# Fitting a nanobody to the strands and loops of a fimbrial protein

How do you grip a surface that is largely comfortable in water? Our site, on a fimbrial protein from Enterobacterales, scatters a few hydrophobic side chains among serines, threonines, amides and acids. A binder has to cover the greasy patches while compensating the polar groups for the water they lose.

Here is the target: MSKVVMKINYYNLLSLFFTVMPLCSSAATSSATKLIPITATFVAPPCNVSFSDGSNTQEVNLGDITLGEKIHAPFSLKIECKYSRGSSINAGVVTGSLSVDDKRLIQMQDEMTGNVTPVYLSLKDSQSSAIEFNTISGADTGKPFCPGDSTRTCIITPVTTVRSGAGIVAGTKLTAAIIFTINNP

And here is our starting nanobody: QVQLVESGGGLVQAGGSLRLSCAASGSSVSDYIMGWYRQAPGKQRELVAAIDPGGDTLYGDFVKGRFTISRGNAKNTVYLQMNSLSVEDTAVYYCAAYYYSGGGNPYLYWGQGTQVTVSS

Here is the predicted structure of the unmutated complex.
């Protein structure tokens, strides 16, 4: 995540003066207005994340799912680094609900109603480890994944689980949205 | 329009090795995620290995370090080196190619498959 900070301060000479009300007191008072140059350099983050086509947004269609676990076609994240520096990725949930019992599981949302469903989504990294998501409150971050210090790609595999007895109506259209954020420690 | 043709399957003794090849034609697959899947009789198709354009790889849990996926972009070909084969590896092996454009739906292409049979 890039951060930009720019501060401009024009009022060093005006702060907290009680202006005296005699408006005709312009008696040759030459105020020395000193321009204090404040410069800042915007520094782009050393590494950025995108999808494999360079886009910042990708829809991943999982197709039809049925009872049980289904491993879906993988997709790839691209990390481009301007120079060698350690980086990793965190994942957060935008649409759907992070499971209270397991921060590696997202309950997918019914697209029509917005209601949370008993269909679970997880993501596996290239080591077949389930990715942990940041908590909804933001108080705790999931374990970062895809560590490295250079330009690289990382394969991510979606996995859905429909547990027996879940009671989901056939034909329900399901959705989730996940944000991936680069960490430049 | 990508066409995928697998080769290199056959009969092999347990403990042996095979190298599968998947030749792609019609378009370059250098920007595709390439994968190997297998399907044993009576079982669902399962992911064996995948390799993305940047060279990151993914293996199914059952591989346990025995297989290696690689790609030869100059030959528009993907390979699966299979070592320490066991009877449980007997299946039809399929090559797959997928590409995500910005529109969301992946293009997905399958080969016709090559039989691998491991005898005890």

Every complex we discuss is modelled, and every binding outcome is predicted from those models, not measured. Numbering runs sequentially along each chain, without an antibody scheme.

At the start, the binder's CDR2 lies against target S76, S126 and T153 through I155. CDR1 meets target P74 and F75, and CDR3 reaches from there to Q58 and N61. We compare each variant with its parent, the best design so far.

## D52Q

We begin in CDR2, where D52 hydrogen-bonds to target S76 and T153 and rests against I155. We make it glutamine, which is longer and neutral.

The variant ranks far lower, and the model cannot place it reliably. Glutamine can form hydrogen bonds too, so aspartate's short reach or its charge probably matters.

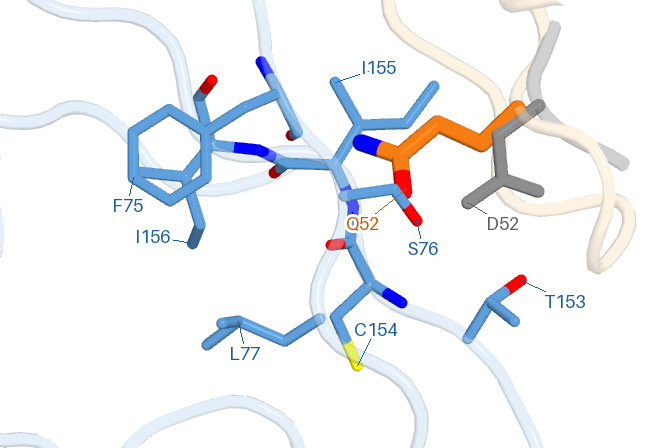
D52Q on the parent's pose, with the old side chain gray, the new one orange, and target residues, including S76, T153 and I155, blue. Dashes in these pictures mark polar contacts in a single prediction; a bond that most other predictions lack is treated as absent in the text.

## D52R and G55R

Now arginine replaces both that aspartate, the partner of target S76 and T153, and nearby G55, which only grazes T153.

This is a much poorer predicted binder, with no dependable pose. Losing D52 could be explanation enough, so we learn little about position 55.

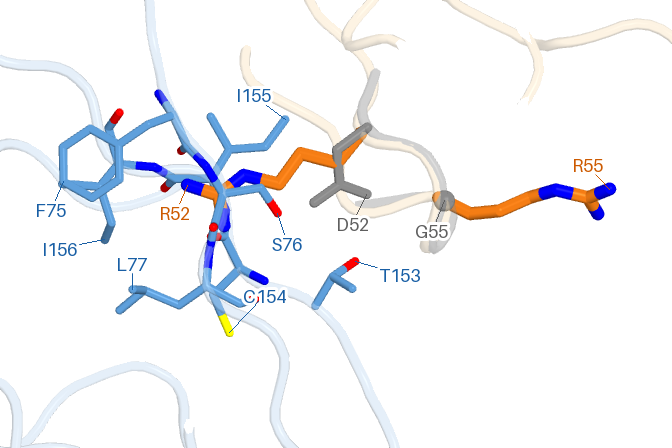
D52R and G55R overlaid on the parent's pose near target S76, T153 and I155.

## D56S and L58H

Further along CDR2, D56 lies against target T153, C154 and I155, hydrogen-bonding to the I155 backbone. Binder L58 touches target S126 and I155. They become serine and histidine.

The pair ranks lower, and its placement is uncertain. Histidine may be an awkward, polar neighbour for target I155, but we cannot separate the mutations.

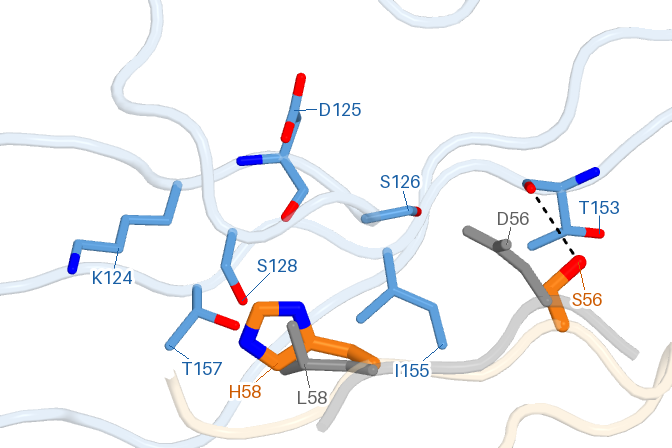
D56S and L58H beside target S126, T153 and I155.

## I33G and D56E

In CDR1, I33 covers target P74 and F75. We remove its side chain and also lengthen binder D56, beside target T153 through I155, to glutamate.

By the model, binding is far less likely, and no clear pose emerges. Glycine may leave the hydrophobic patch uncovered, while glutamate may overshoot the strand.

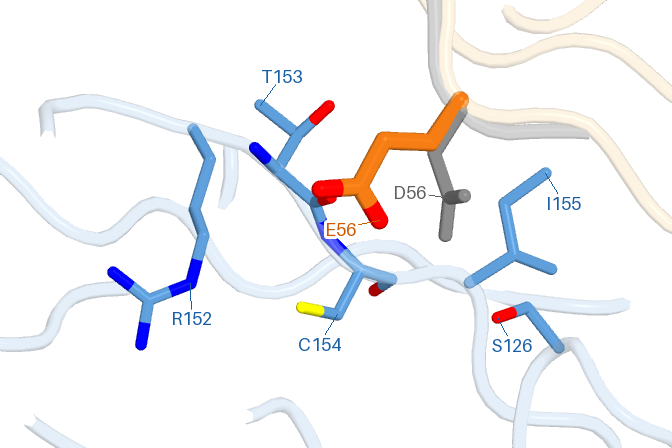
D56E on the parent's pose, alongside target T153, C154 and I155.

## G54K and L58V

Binder G54, which brushes target T153, becomes lysine. In the same loop, L58, against target S126 and I155, becomes valine.

We get a much poorer predicted binder that the model cannot position with confidence. Perhaps the CDR2 turn needs glycine's flexibility, or valine's branching near the backbone fits badly.

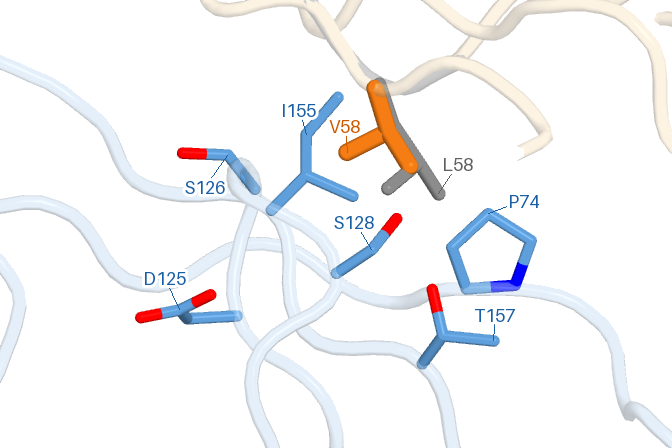
L58V superimposed on the parent's pose near target S126, I155 and T157.

## D52F

What about an aromatic ring at binder position 52? The aspartate there touches hydrophobic target I155 as well as bonding to S76 and T153.

Phenylalanine ranks far lower, without a trustworthy pose. Taken with glutamine and arginine, it suggests that the target's hydroxyls favor a compact, negatively charged acceptor. Our parent is still the starting design.

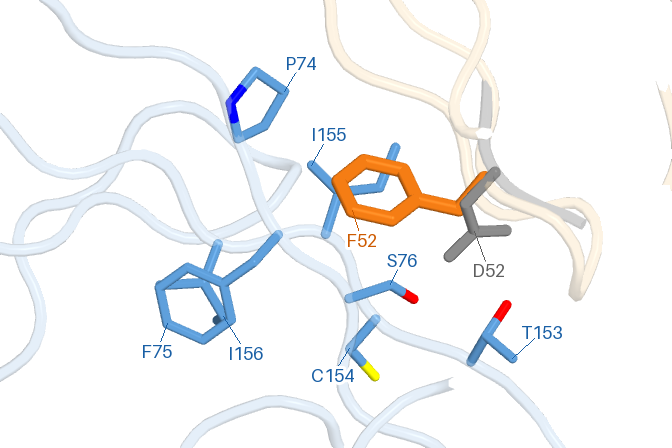
D52F on the parent's pose, among target F75, S76, T153 and I155.

## L58A and G104R

Here we trim L58, the neighbour of target S126 and I155, to alanine. In CDR3, arginine replaces G104, which skims target Q58 through N61.

This variant is expected to be a much stronger binder, and it becomes the parent. A58 still touches target I155, while R104 finds no lasting partner. Binder L47 and A50 take over from I33 against target P74. Binder D56 loses contact with target T153, binder N105 loses its bond to target N61, and binder D61 approaches the like charge of target E69.

A smaller residue at 58 may let the nanobody settle differently, though arginine could also reshape CDR3.

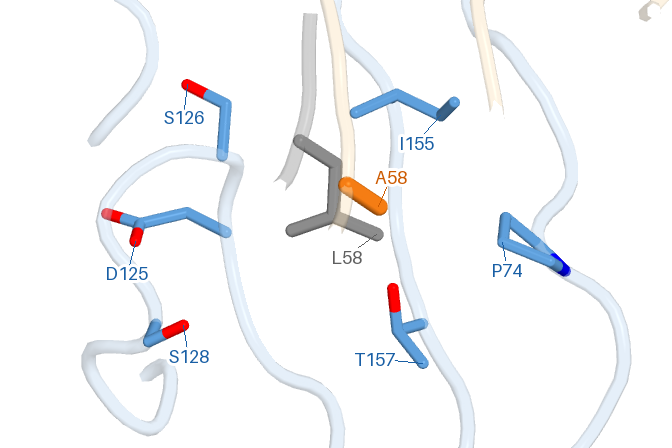
L58A with target P74, S126 and I155.

## I33L and G103M

Binder I33, now resting on target F75, becomes its isomer leucine. In CDR3, methionine replaces G103, which lightly touches target D53 and T57 through E59.

The result ranks far below the parent and has no reliable pose. Leucine's shape may suit F75 poorly, or methionine may crowd the loop against the target.

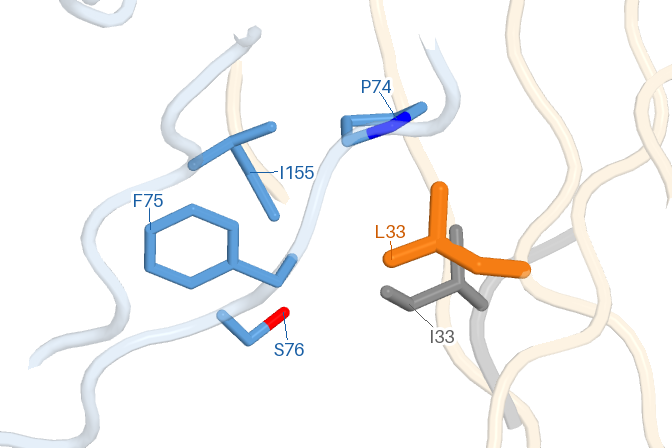
I33L next to target P74, F75 and S76.

## D56N and Y100N

In this parent, D56 hydrogen-bonds to target S126 and the I155 backbone, while Y100 in CDR3 lies against target Q58 and F75. Both become asparagine.

The model finds this variant far less likely to bind and leaves its placement unresolved. Losing the broad aromatic surface is a plausible cause, although the change at 56 may contribute.

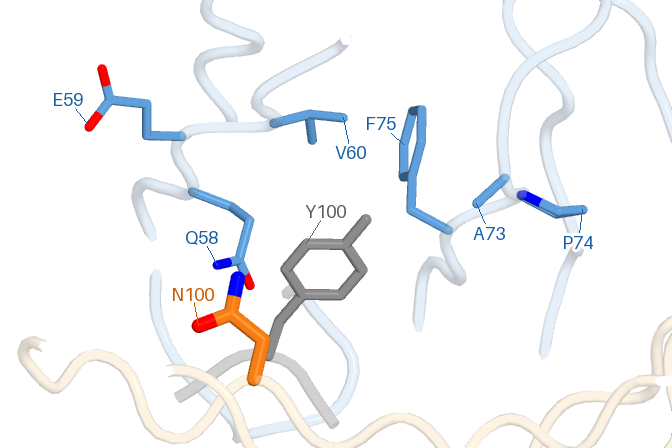
Y100N overlaid on the parent's pose near target Q58, P74 and F75.

## D56I

Now we change D56 alone, putting isoleucine where it meets target S126, C154 and I155.

Predicted binding is much weaker, with no convincing pose. Isoleucine's side chain cannot hydrogen-bond, and its branched bulk probably sits badly against the strand's polar backbone.

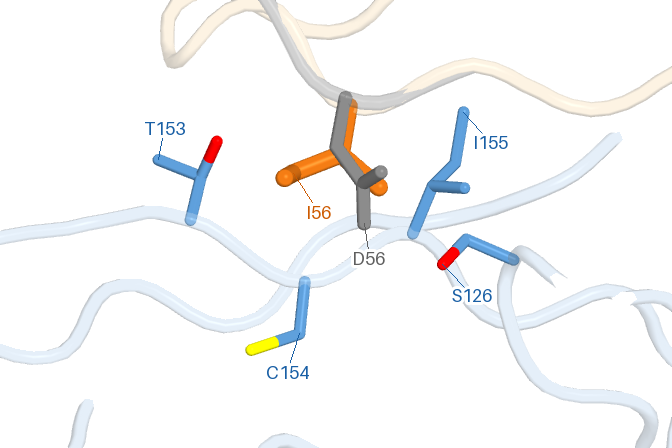
D56I on the parent's pose beside target S126, C154 and I155.

## Y98F and Y99R

In CDR3, Y98 covers target A73 and P74 and hydrogen-bonds to the P74 backbone. We remove its hydroxyl and turn Y99, which hardly reaches target D53, into arginine.

This pair ranks far lower. F98 keeps the packing but lacks the hydrogen bond, and the pose shifts. Binder L47 and A50 leave target P74, and D52 loses its bond to target S76, although binder D56 and D61 gain contacts with target T153 and Q127, respectively. Either the hydroxyl or the ring at 99 may have helped maintain the parent's orientation.

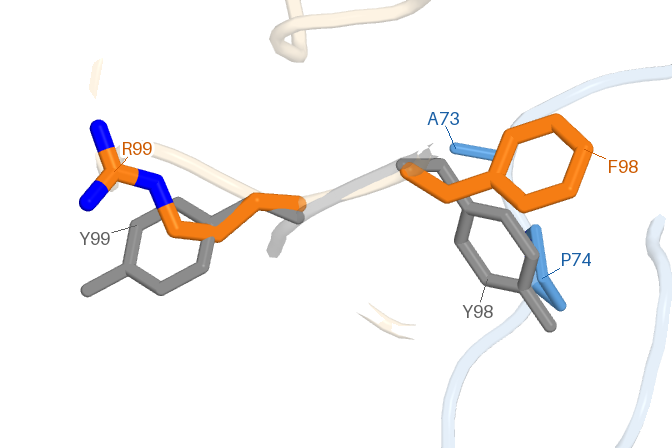
Y98F and Y99R with target A73 and P74, the parent laid onto the new pose.

## G102K

The backbone of G102, in CDR3, hydrogen-bonds to target D53. We substitute lysine, bringing a positive charge near that acid.

It is a much poorer predicted binder, and the model settles on no pose. The loop likely needs glycine's small size or backbone freedom more than it needs a complementary charge.

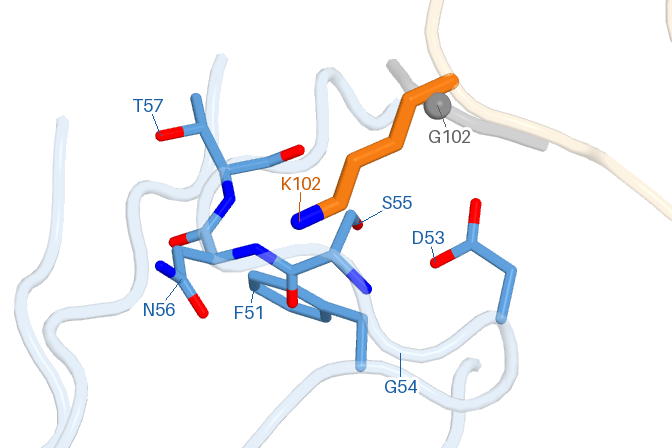
G102K on the parent's pose near target D53, S55 and T57.

## D56S and S101Y

Serine replaces D56, which bonds to target S126 and the I155 backbone. Tyrosine replaces S101, a CDR3 residue at the fringe of target D53 and Q58.

The variant ranks higher, so we carry both mutations forward. S56 gives up target S126 but keeps the contacts with C154 and I155. The backbones of binder Y101 and G103 now bond to target D53, G103 pairs with the target backbone at E59, and binder N105 bonds to the backbone of target N61.

Notice that tyrosine's gain involves its main chain, so the ring may act by organizing the loop. D56S ranked lower alongside L58H in an earlier parent, and neither mutation here can take sole credit.

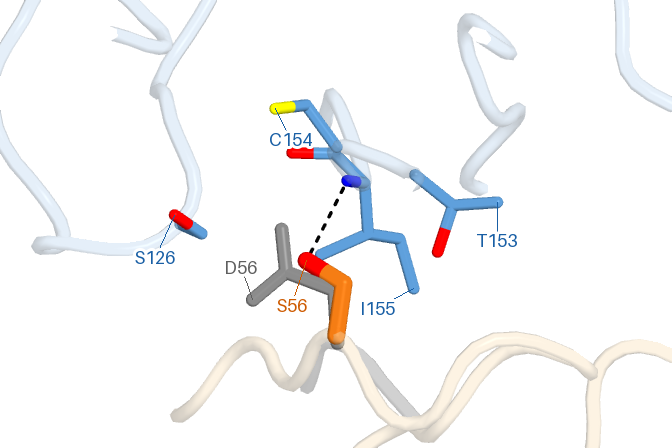
D56S beside target S126, T153, C154 and I155.

## L108E

Near the end of CDR3, L108 has no persistent contact with the target. We change it to glutamate.

This is a better predicted binder and becomes the parent. E108 only grazes target A73. Over in CDR2, D52 gains packing against target I155, and S56 moves from target C154 and I155 to hydrogen-bond with the side chain and backbone of T153. Glutamate's own contacts do not explain the gain, which may be indirect.

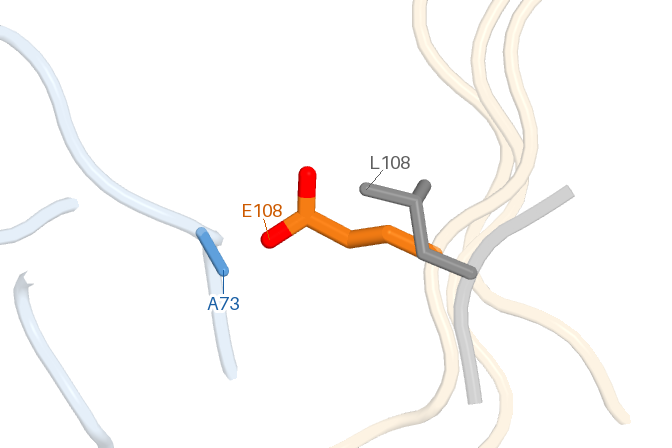
L108E with target A73.

## S56T and G103L

We add a methyl group to S56, the partner of target T153. We also put leucine at G103, whose backbone bonds to target D53, Q58 and E59.

Binding is expected to be much weaker, so the parent stays. T56 preserves the bonds to target T153, but L103 has no stable contact. Binder R104 and N105 lose their backbone bonds to target Q58 and E59, while gaining a salt bridge to E59 and a hydrogen bond to N61, respectively. Binder D52 also loses its packing against target S76. Leucine disrupting CDR3 seems the likelier cause, though it is never tested alone.

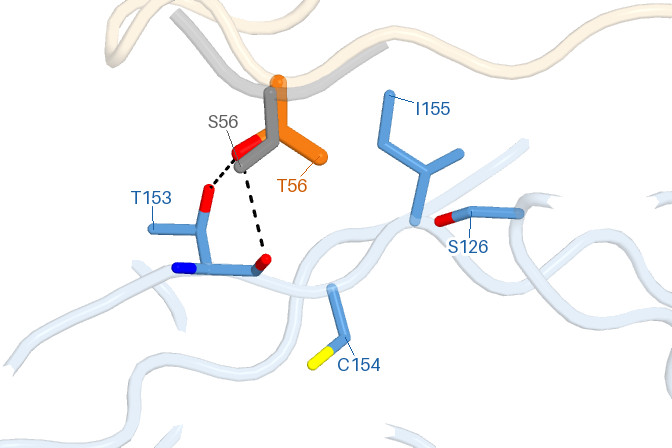
S56T near target S126, T153 and I155.

## The design with D56S, L58A, S101Y, G104R and L108E

Our best design ranks far higher than the start, and here is its sequence: QVQLVESGGGLVQAGGSLRLSCAASGSSVSDYIMGWYRQAPGKQRELVAAIDPGGSTAYGDFVKGRFTISRGNAKNTVYLQMNSLSVEDTAVYYCAAYYYYGGRNPYEYWGQGTQVTVSS

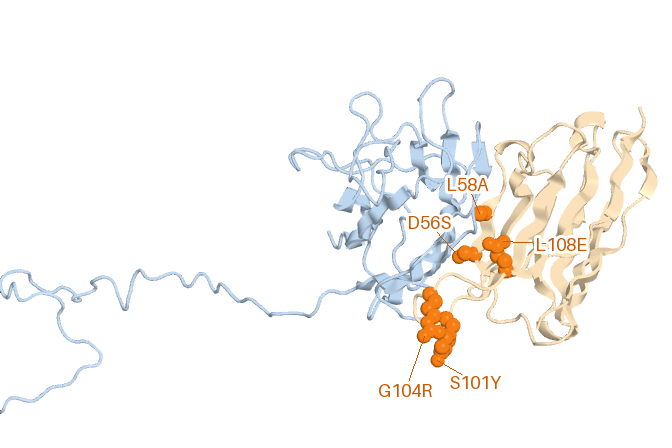
The final complex, with the target pale blue, the binder pale orange, and side chains that differ from the start as orange spheres.

So what does this target want? In CDR2, the predictions favor compact side chains: aspartate at 52 for the hydroxyls of target S76 and T153, a small polar residue at 56, and alanine at 58 against target I155. Around the target's A73, P74 and F75, they favor hydrophobic and aromatic cover from binder I33, Y98 and Y100.

In CDR3, they favor glycines at 102 and 103, within a loop whose backbone bonds to target D53, Q58 and E59 while N105 meets target N61. Binder Y101, R104 and E108 accompany higher rankings without clear side-chain partners.

The firmest cautions come from single mutations: avoid larger replacements for binder D52, hydrophobic bulk at 56, and lysine at 102. The paired mutations suggest, less directly, keeping I33, Y98 and Y100 intact and leaving position 103 free of a bulky side chain.